# Reshaping a nanobody against an excisionase, one swap at a time

Our target is the excisionase of Fusobacterium nucleatum subsp. polymorphum.

Here is the target sequence: MQKLYSVKELTKISGLNKNLIYDFINFGYLKAIKFKTIKVTENSWNEFIDKYDGYDLSDLKNPKKIEVK

And here is the starting nanobody, numbered sequentially along the chain: QVQLQESGGGLVQAGGSLRLSCATSTHISDLFFVAWFRQAPGKEREFVAVLDLDIDDTDYANSVKNRFTISRDNAKNTVYLQMNSLKPEDTAVYYCAANRNVGTPYREEFIDNWGQGTQVTVSS

All the structures and outcomes we discuss come from computation, and none from experiment.

## 1. Asp52Met

We begin in the binder's CDR2, with Asp52Met. The aspartate forms a salt bridge with target Lys18 and a hydrogen bond with target Tyr22. What this swap is predicted to do to binding is weaken it.

Methionine still rests against Tyr22, but it has no carboxylate, and the polar links disappear. Hydrophobic contact seems a poor substitute for them. The starting design remains the parent sequence, our best so far and the basis of the next mutant.

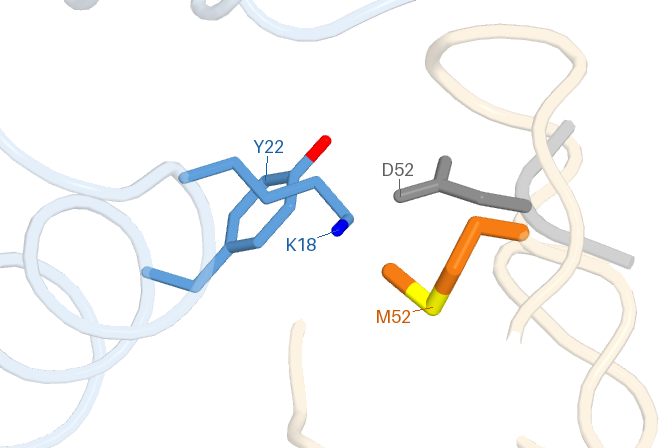
Asp52Met beside target Lys18 and Tyr22, with the old side chain in gray, the new one in orange and the target residues in blue. Dashes in these pictures mark polar contacts in a single prediction; the text counts only contacts that most of the models share.

## 2. Tyr106Thr

Now to CDR3, where Tyr106Thr replaces a large ring lying against target Asn19. The predicted outcome is a more stable complex, and this mutant becomes the parent sequence.

Threonine only grazes Asn19, so look at what happens around it. Binder Thr104 gains contact with Asn19 and a hydrogen bond to target Asp23. Binder Asp52 settles against target Lys18, while binder Asp57 loses its salt bridge to that lysine. Perhaps a smaller, neutral residue lets the loop seat itself better.

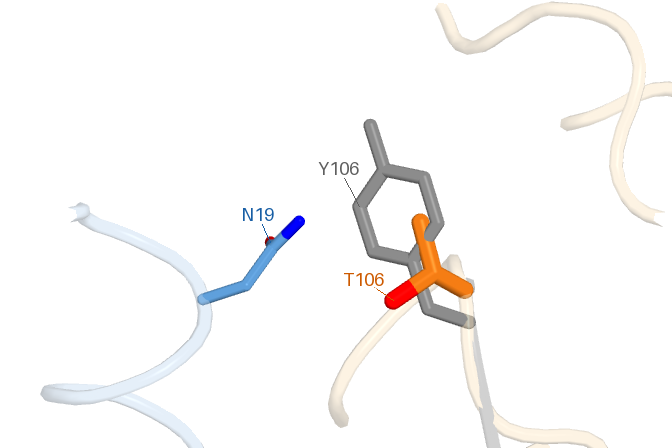
Tyr106Thr next to target Asn19.

## 3. Thr104His

That brings us to Thr104His. This CDR3 threonine nestles among target Asn19, Tyr22 and Asp23, and hydrogen-bonds to Asp23 and Asn26 on the same helix. In summary, the prediction is a large setback, and we keep threonine.

Histidine touches the same neighbors and bonds to Asp23 and the backbone of Asn19, while the bond to Asn26 passes to the backbone of binder Gly103. Farther off, binder Val102 leaves target Ile25, and binder Glu109 loses its salt bridge to target Lys61. The larger ring may be displacing the loop.

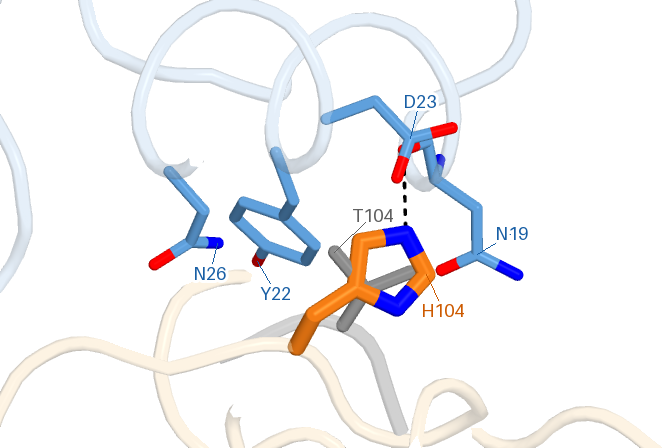
Thr104His among target Asn19, Tyr22, Asp23 and Asn26.

## 4. Thr104Phe

Thr104Phe puts a nonpolar ring in the same place, removing the threonine that bonds to target Asp23 and Asn26. Predicted binding after this swap deteriorates sharply, and the parent sequence stands.

This mutant cannot be placed reliably on the target, so we have no new contacts to read. From chemistry alone, we might suspect both the added bulk and the missing hydroxyl.

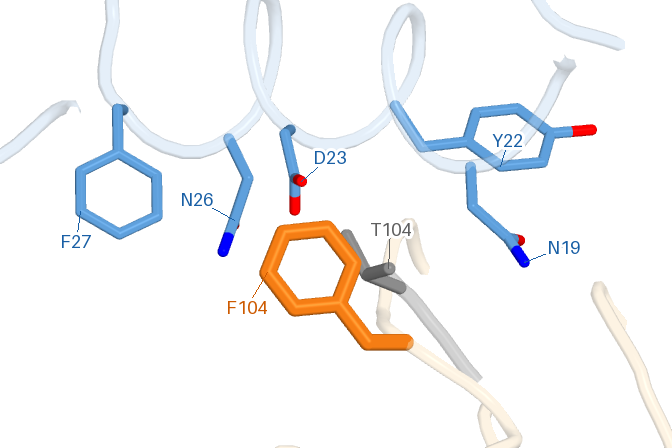
Thr104Phe with target Asn19, Tyr22, Asp23, Asn26 and Phe27.

## 5. Arg100Ser

Earlier in CDR3 we have Arg100Ser, at a residue whose backbone hydrogen-bonds to target Lys34. In the presence of serine, modelled binding appears essentially unaffected.

Serine makes the same bond, which probably explains the result: a backbone contact need not depend on the side chain attached. The parent sequence keeps its arginine.

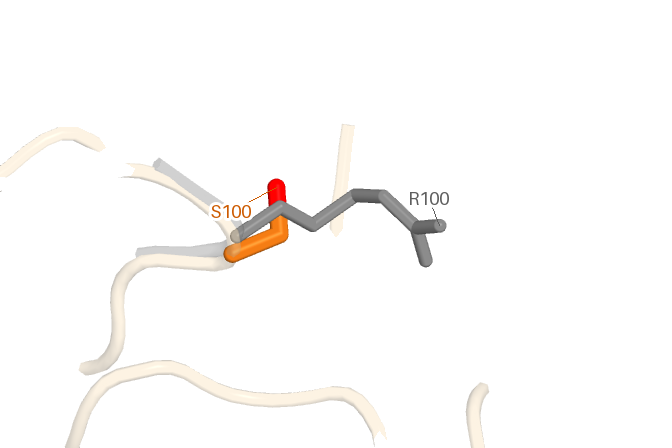
Arg100Ser, with no target residue near enough to be drawn.

## 6. Thr104Leu

With Thr104Leu, a branched hydrocarbon replaces the small polar side chain tucked against target Asn19, Tyr22 and Asp23. Introducing it greatly decreases the binder's predicted affinity, so threonine stays.

No trustworthy arrangement of the complex emerges. Leucine is not aromatic, which suggests that the trouble here goes beyond rings, to size or lost hydrogen bonding.

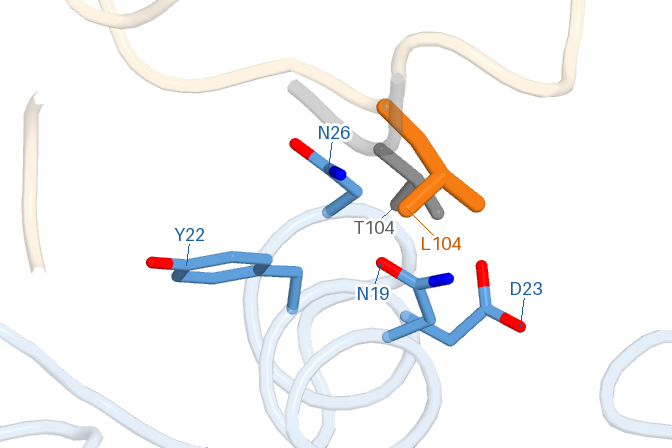
Thr104Leu facing target Asn19, Tyr22, Asp23 and Asn26.

## 7. Phe110Pro

Farther along CDR3, Phe110Pro replaces a ring that leans on target Asn26 and Phe27. What this does to predicted binding is weaken it severely, and we retain phenylalanine.

The mutant's position on the target is uncertain, so any explanation is tentative. Proline removes a broad aromatic surface and also constrains the backbone, and this swap cannot separate those effects.

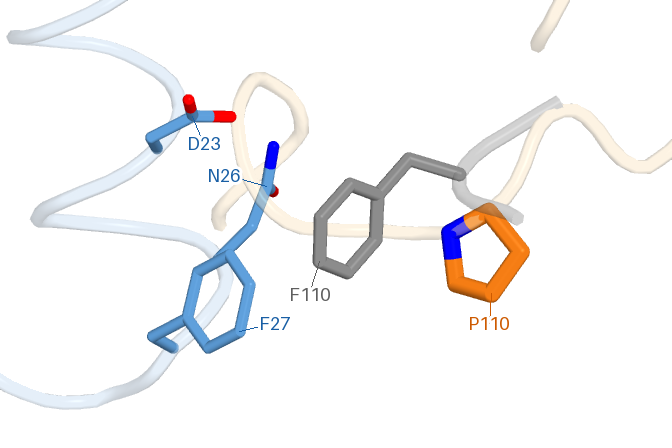
Phe110Pro laid onto the parent sequence's pose, with target Asp23, Asn26 and Phe27.

## 8. Thr104Glu

Thr104Glu places a negative charge where threonine hydrogen-bonds to target Asp23 and Asn26. The computed outcome is a strongly destabilized complex, and the swap is dropped.

Glutamate still touches target Asn19, Tyr22 and Asp23, but its carboxylate sits close to that of Asp23, and threonine's hydrogen bonds are gone. The backbone of binder Gly103 picks up Asn26, while binder Pro105 comes away from Tyr22. Charge repulsion probably adds to the cost of a longer side chain.

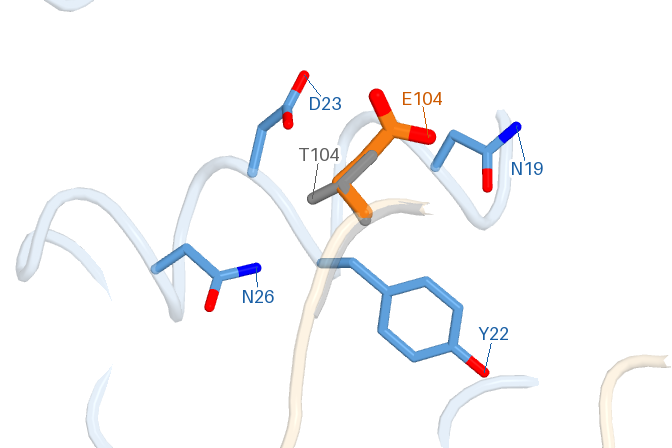
Thr104Glu alongside target Asn19, Tyr22, Asp23 and Asn26.

## 9. Ile55Pro

Back in CDR2, consider Ile55Pro. The isoleucine lies against target Val7, Lys8 and Lys18. We can sum this one up as a major predicted setback, leaving the parent sequence as it is.

There is no dependable bound structure to inspect. Proline's ring restricts the backbone and removes its amide hydrogen, so it may distort the loop that also carries binder Asp52 and Asp54.

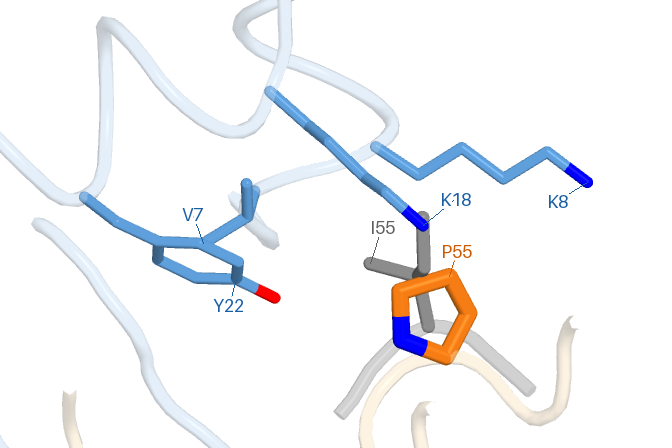
Ile55Pro with target Val7, Lys8, Lys18 and Tyr22.

## 10. Thr104Lys

Thr104Lys brings a positive charge to the spot where threonine touches target Asn19, Tyr22 and the acidic Asp23. After this swap, computed binding deteriorates greatly, and again we keep threonine.

You might imagine a salt bridge to Asp23, but we get no reliable complex to support one. Every replacement we have seen here is larger than threonine and lacks its hydroxyl. A snug, polar site would account for them all, whatever their charge.

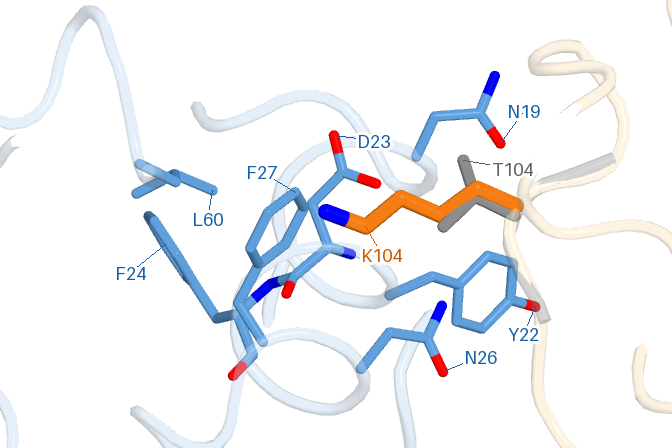
Thr104Lys laid onto the parent sequence's pose, with target Asn19, Tyr22, Asp23, Phe24, Asn26, Phe27 and Leu60.

## 11. Thr106Asp

Thr106Asp revisits the threonine we adopted earlier, which only brushes target Asn19. With aspartate present, predicted binding appears diminished, so Thr106 remains.

Aspartate makes equally faint contact. Binder Asp57 regains its salt bridge to target Lys18, and binder Val102 trades target Ile25 for Tyr22 and Asn26. But notice that binder Thr104 loses its hold on target Asp23, hydrogen bond included. Position 106 again seems to act through its neighbors.

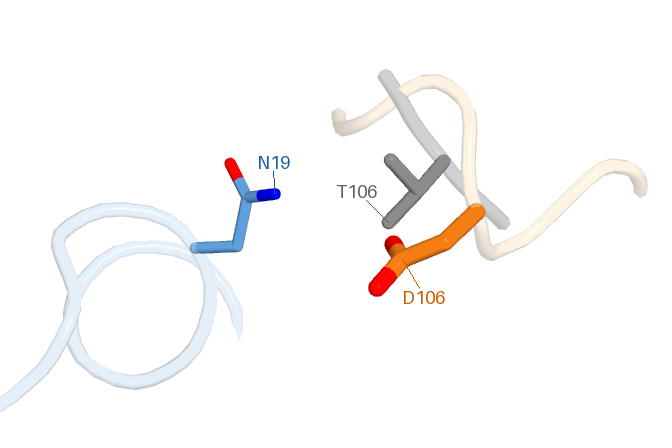
Thr106Asp next to target Asn19.

## 12. Ile55Asp

Ile55Asp puts a short acid in place of the hydrocarbon touching target Val7, Lys8 and Lys18. Introducing it leaves predicted affinity about the same, and the parent sequence keeps isoleucine.

Aspartate gives up Val7 and Lys8 but stays against Lys18 and forms a salt bridge with it. Meanwhile, binder Asp59 loses its own bridge to that lysine, and binder Asp52 fits less closely against target Lys18 and Tyr22. The gain and the losses plausibly cancel.

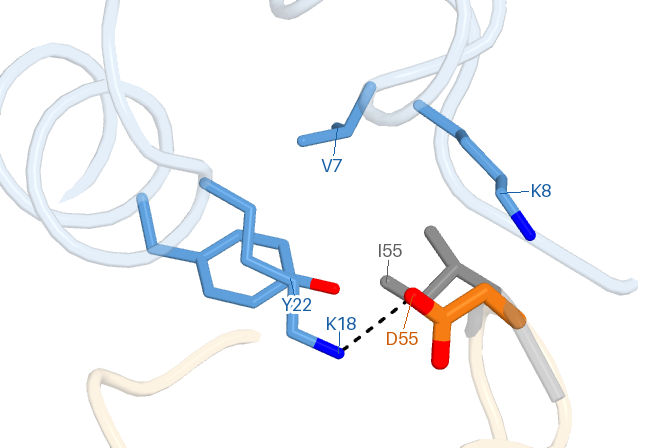
Ile55Asp near target Val7, Lys8, Lys18 and Tyr22.

## 13. Phe32Leu

Let's turn to CDR1 and Phe32Leu. The phenylalanine sits against target Tyr22 and Ile38. What this swap does to modelled binding is strengthen it, so Leu32 joins Thr106 in the parent sequence.

Leucine keeps Ile38, leaves Tyr22 and meets target Lys34, while binder Arg100 loses its backbone bond to that lysine. A smaller, more flexible hydrophobe may suit this target loop better, although the contacts alone do not settle why.

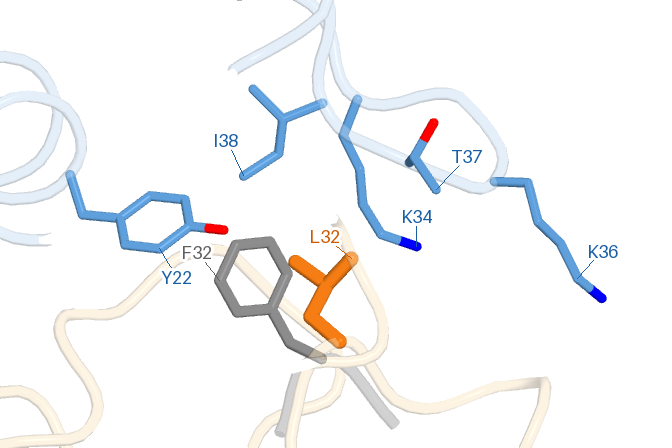
Phe32Leu with target Tyr22, Lys34, Lys36, Thr37 and Ile38.

## 14. Ile55Glu

On this new background, Ile55Glu places a longer acid where isoleucine meets target Val7, Lys8 and Lys18. The predicted outcome is a less stable complex, and isoleucine stays.

Glutamate touches Val7 and Lys8 and hydrogen-bonds to their backbone, but leaves Lys18, which pairs with binder Asp57. Target Tyr22 loses its hydrogen bond with binder Asp52 and its contact with binder Pro105. The new bonds apparently fail to repay a looser hold on that tyrosine.

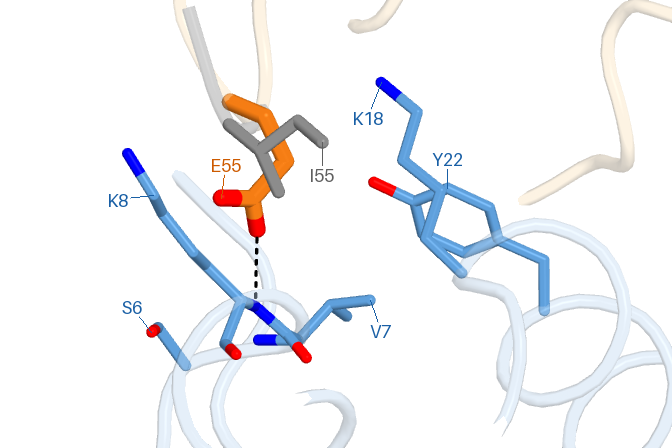
Ile55Glu among target Ser6, Val7, Lys8, Lys18 and Tyr22.

## 15. Asp59Glu

Asp59Glu lengthens a CDR2 acid that forms a salt bridge with target Lys18. In summary, the prediction is an improvement, and we carry Glu59 into the parent sequence.

Glutamate preserves the bridge, lies against the lysine and adds a hydrogen bond to target Asn19. The backbone bond from binder Arg100 to target Lys34 also returns. The extra methylene seems to supply useful reach while keeping the charge.

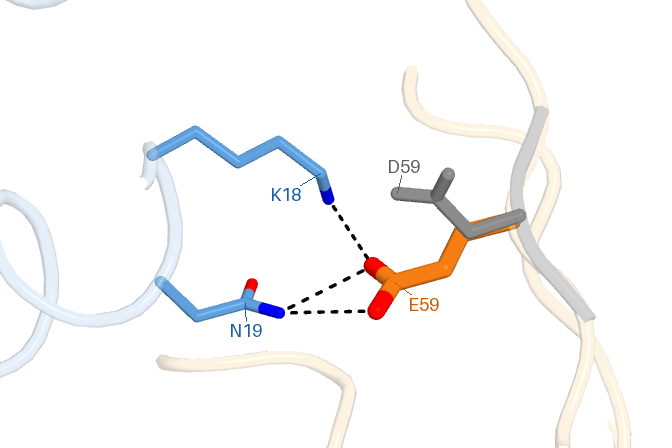
Asp59Glu beside target Lys18 and Asn19.

## 16. Asp54Glu

Asp54Glu makes the same extension elsewhere in CDR2. This aspartate fits against target Tyr22 and Ile38, hydrogen-bonding to the tyrosine and to the isoleucine's backbone. Predicted binding deteriorates after the swap, so we keep aspartate.

Glutamate holds on to Ile38 and reaches target Val7 and Thr37, but it now touches Tyr22 without bonding to it. Binder Ser29 also loses its backbone bond to target Lys36. Here the shorter acid probably already puts its carboxylate where it is needed.

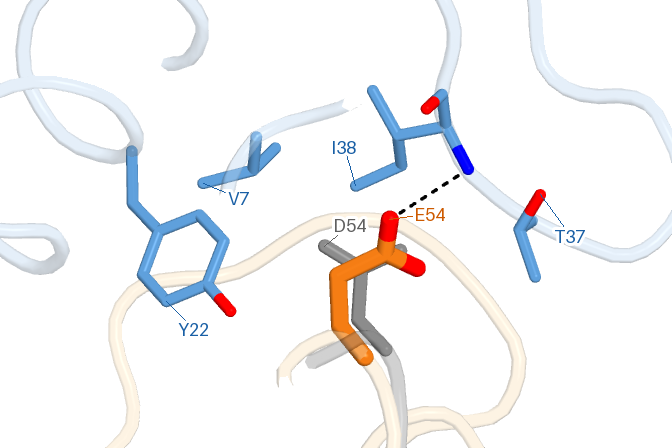
Asp54Glu with target Val7, Tyr22, Thr37 and Ile38.

## 17. Val50Tyr

Val50Tyr enlarges a CDR2 residue that scarcely reaches target Lys18. Introducing tyrosine sharply decreases the computed affinity, and valine is retained.

The ring does meet target Lys18 and Asn19, and the tyrosine hydrogen-bonds to the latter. But binder Asp52 loses its salt bridge to Lys18, as binder Asp57 gains one. The bulk may steer the lysine away from a more valuable partner.

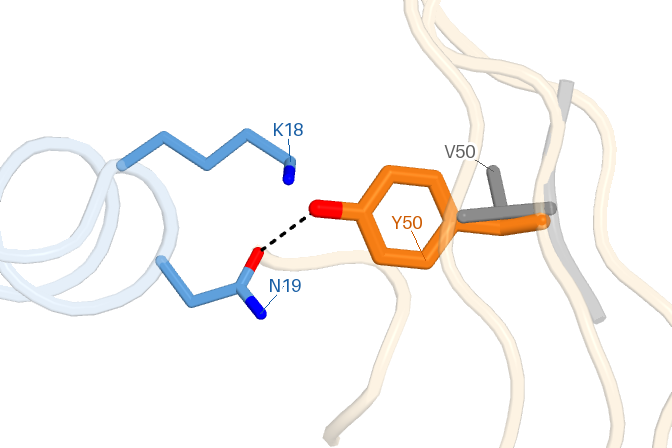
Val50Tyr facing target Lys18 and Asn19.

## 18. Gly103Leu

In CDR3, Gly103Leu adds a side chain where glycine just skims target Tyr22 and Asn26. What it does to predicted binding is weaken it greatly, so glycine stays.

Leucine rests on Asn26 and bonds to it through its own backbone, while binder Thr104 loses contact with Tyr22. These modest changes hardly explain so large an effect. The loop may need a backbone shape that glycine adopts more easily.

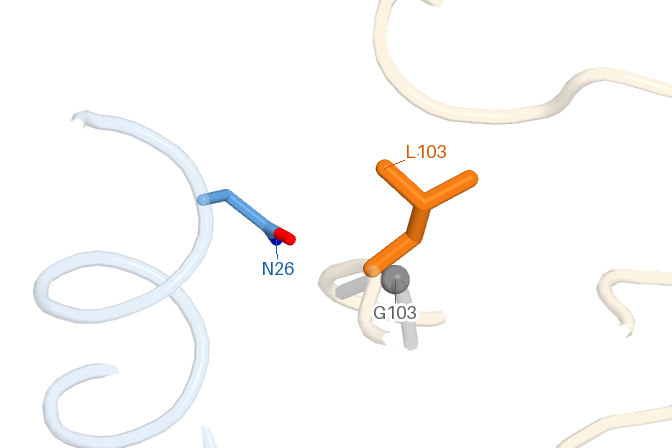
Gly103Leu next to target Asn26.

## What this target wants from a binder

Our best design carries Phe32Leu/Asp59Glu/Tyr106Thr. It is predicted to bind far better than the starting nanobody, and its interface is modelled with confidence.

Here is its sequence: QVQLQESGGGLVQAGGSLRLSCATSTHISDLLFVAWFRQAPGKEREFVAVLDLDIDDTEYANSVKNRFTISRDNAKNTVYLQMNSLKPEDTAVYYCAANRNVGTPTREEFIDNWGQGTQVTVSS

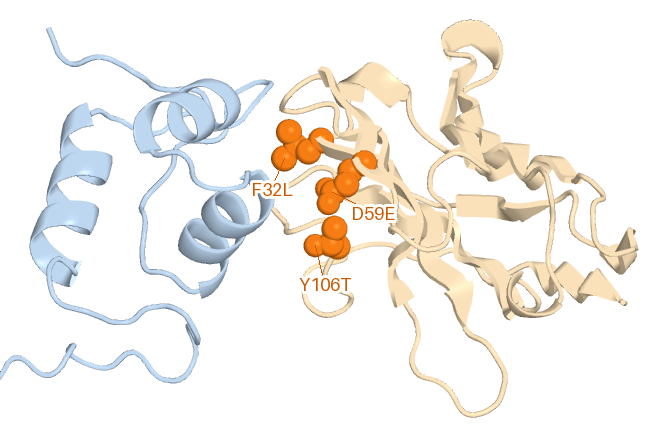
The whole final complex, with the target in pale blue, the binder in pale orange and the side chains of Phe32Leu/Asp59Glu/Tyr106Thr as orange spheres.

So what should we take away? Around target Lys18 and Tyr22, the predictions favor precisely placed binder acids: aspartate at 52 and 54, and the longer glutamate at 59. Along the target helix from Asn19 to Phe27, they favor a small, hydrogen-bonding threonine at binder position 104, with glycine at 103 and a small, neutral residue at 106. Binder Arg107 pairs with target Asp23, and binder Asp30 with target Lys36, though no swap tests either.

Hydrophobic contacts complete the modelled interface. Binder Leu32 and Val102 meet target Ile38, binder Phe110 covers target Asn26 and Phe27, and binder Ile55 lies against target Val7, Lys8 and Lys18. There is some latitude, since the binder tolerates aspartate at 55 and serine at 100.

The predictions argue against bulk at binder positions 50, 103 and 104, proline at 55 or 110, methionine at 52, glutamate at 54 or 55, and aspartate at 106. Several of those swaps make new contacts while disturbing established ones, so the predictions favor side chains that fit their own site and leave the hold on target Lys18, Tyr22 and Asp23 secure.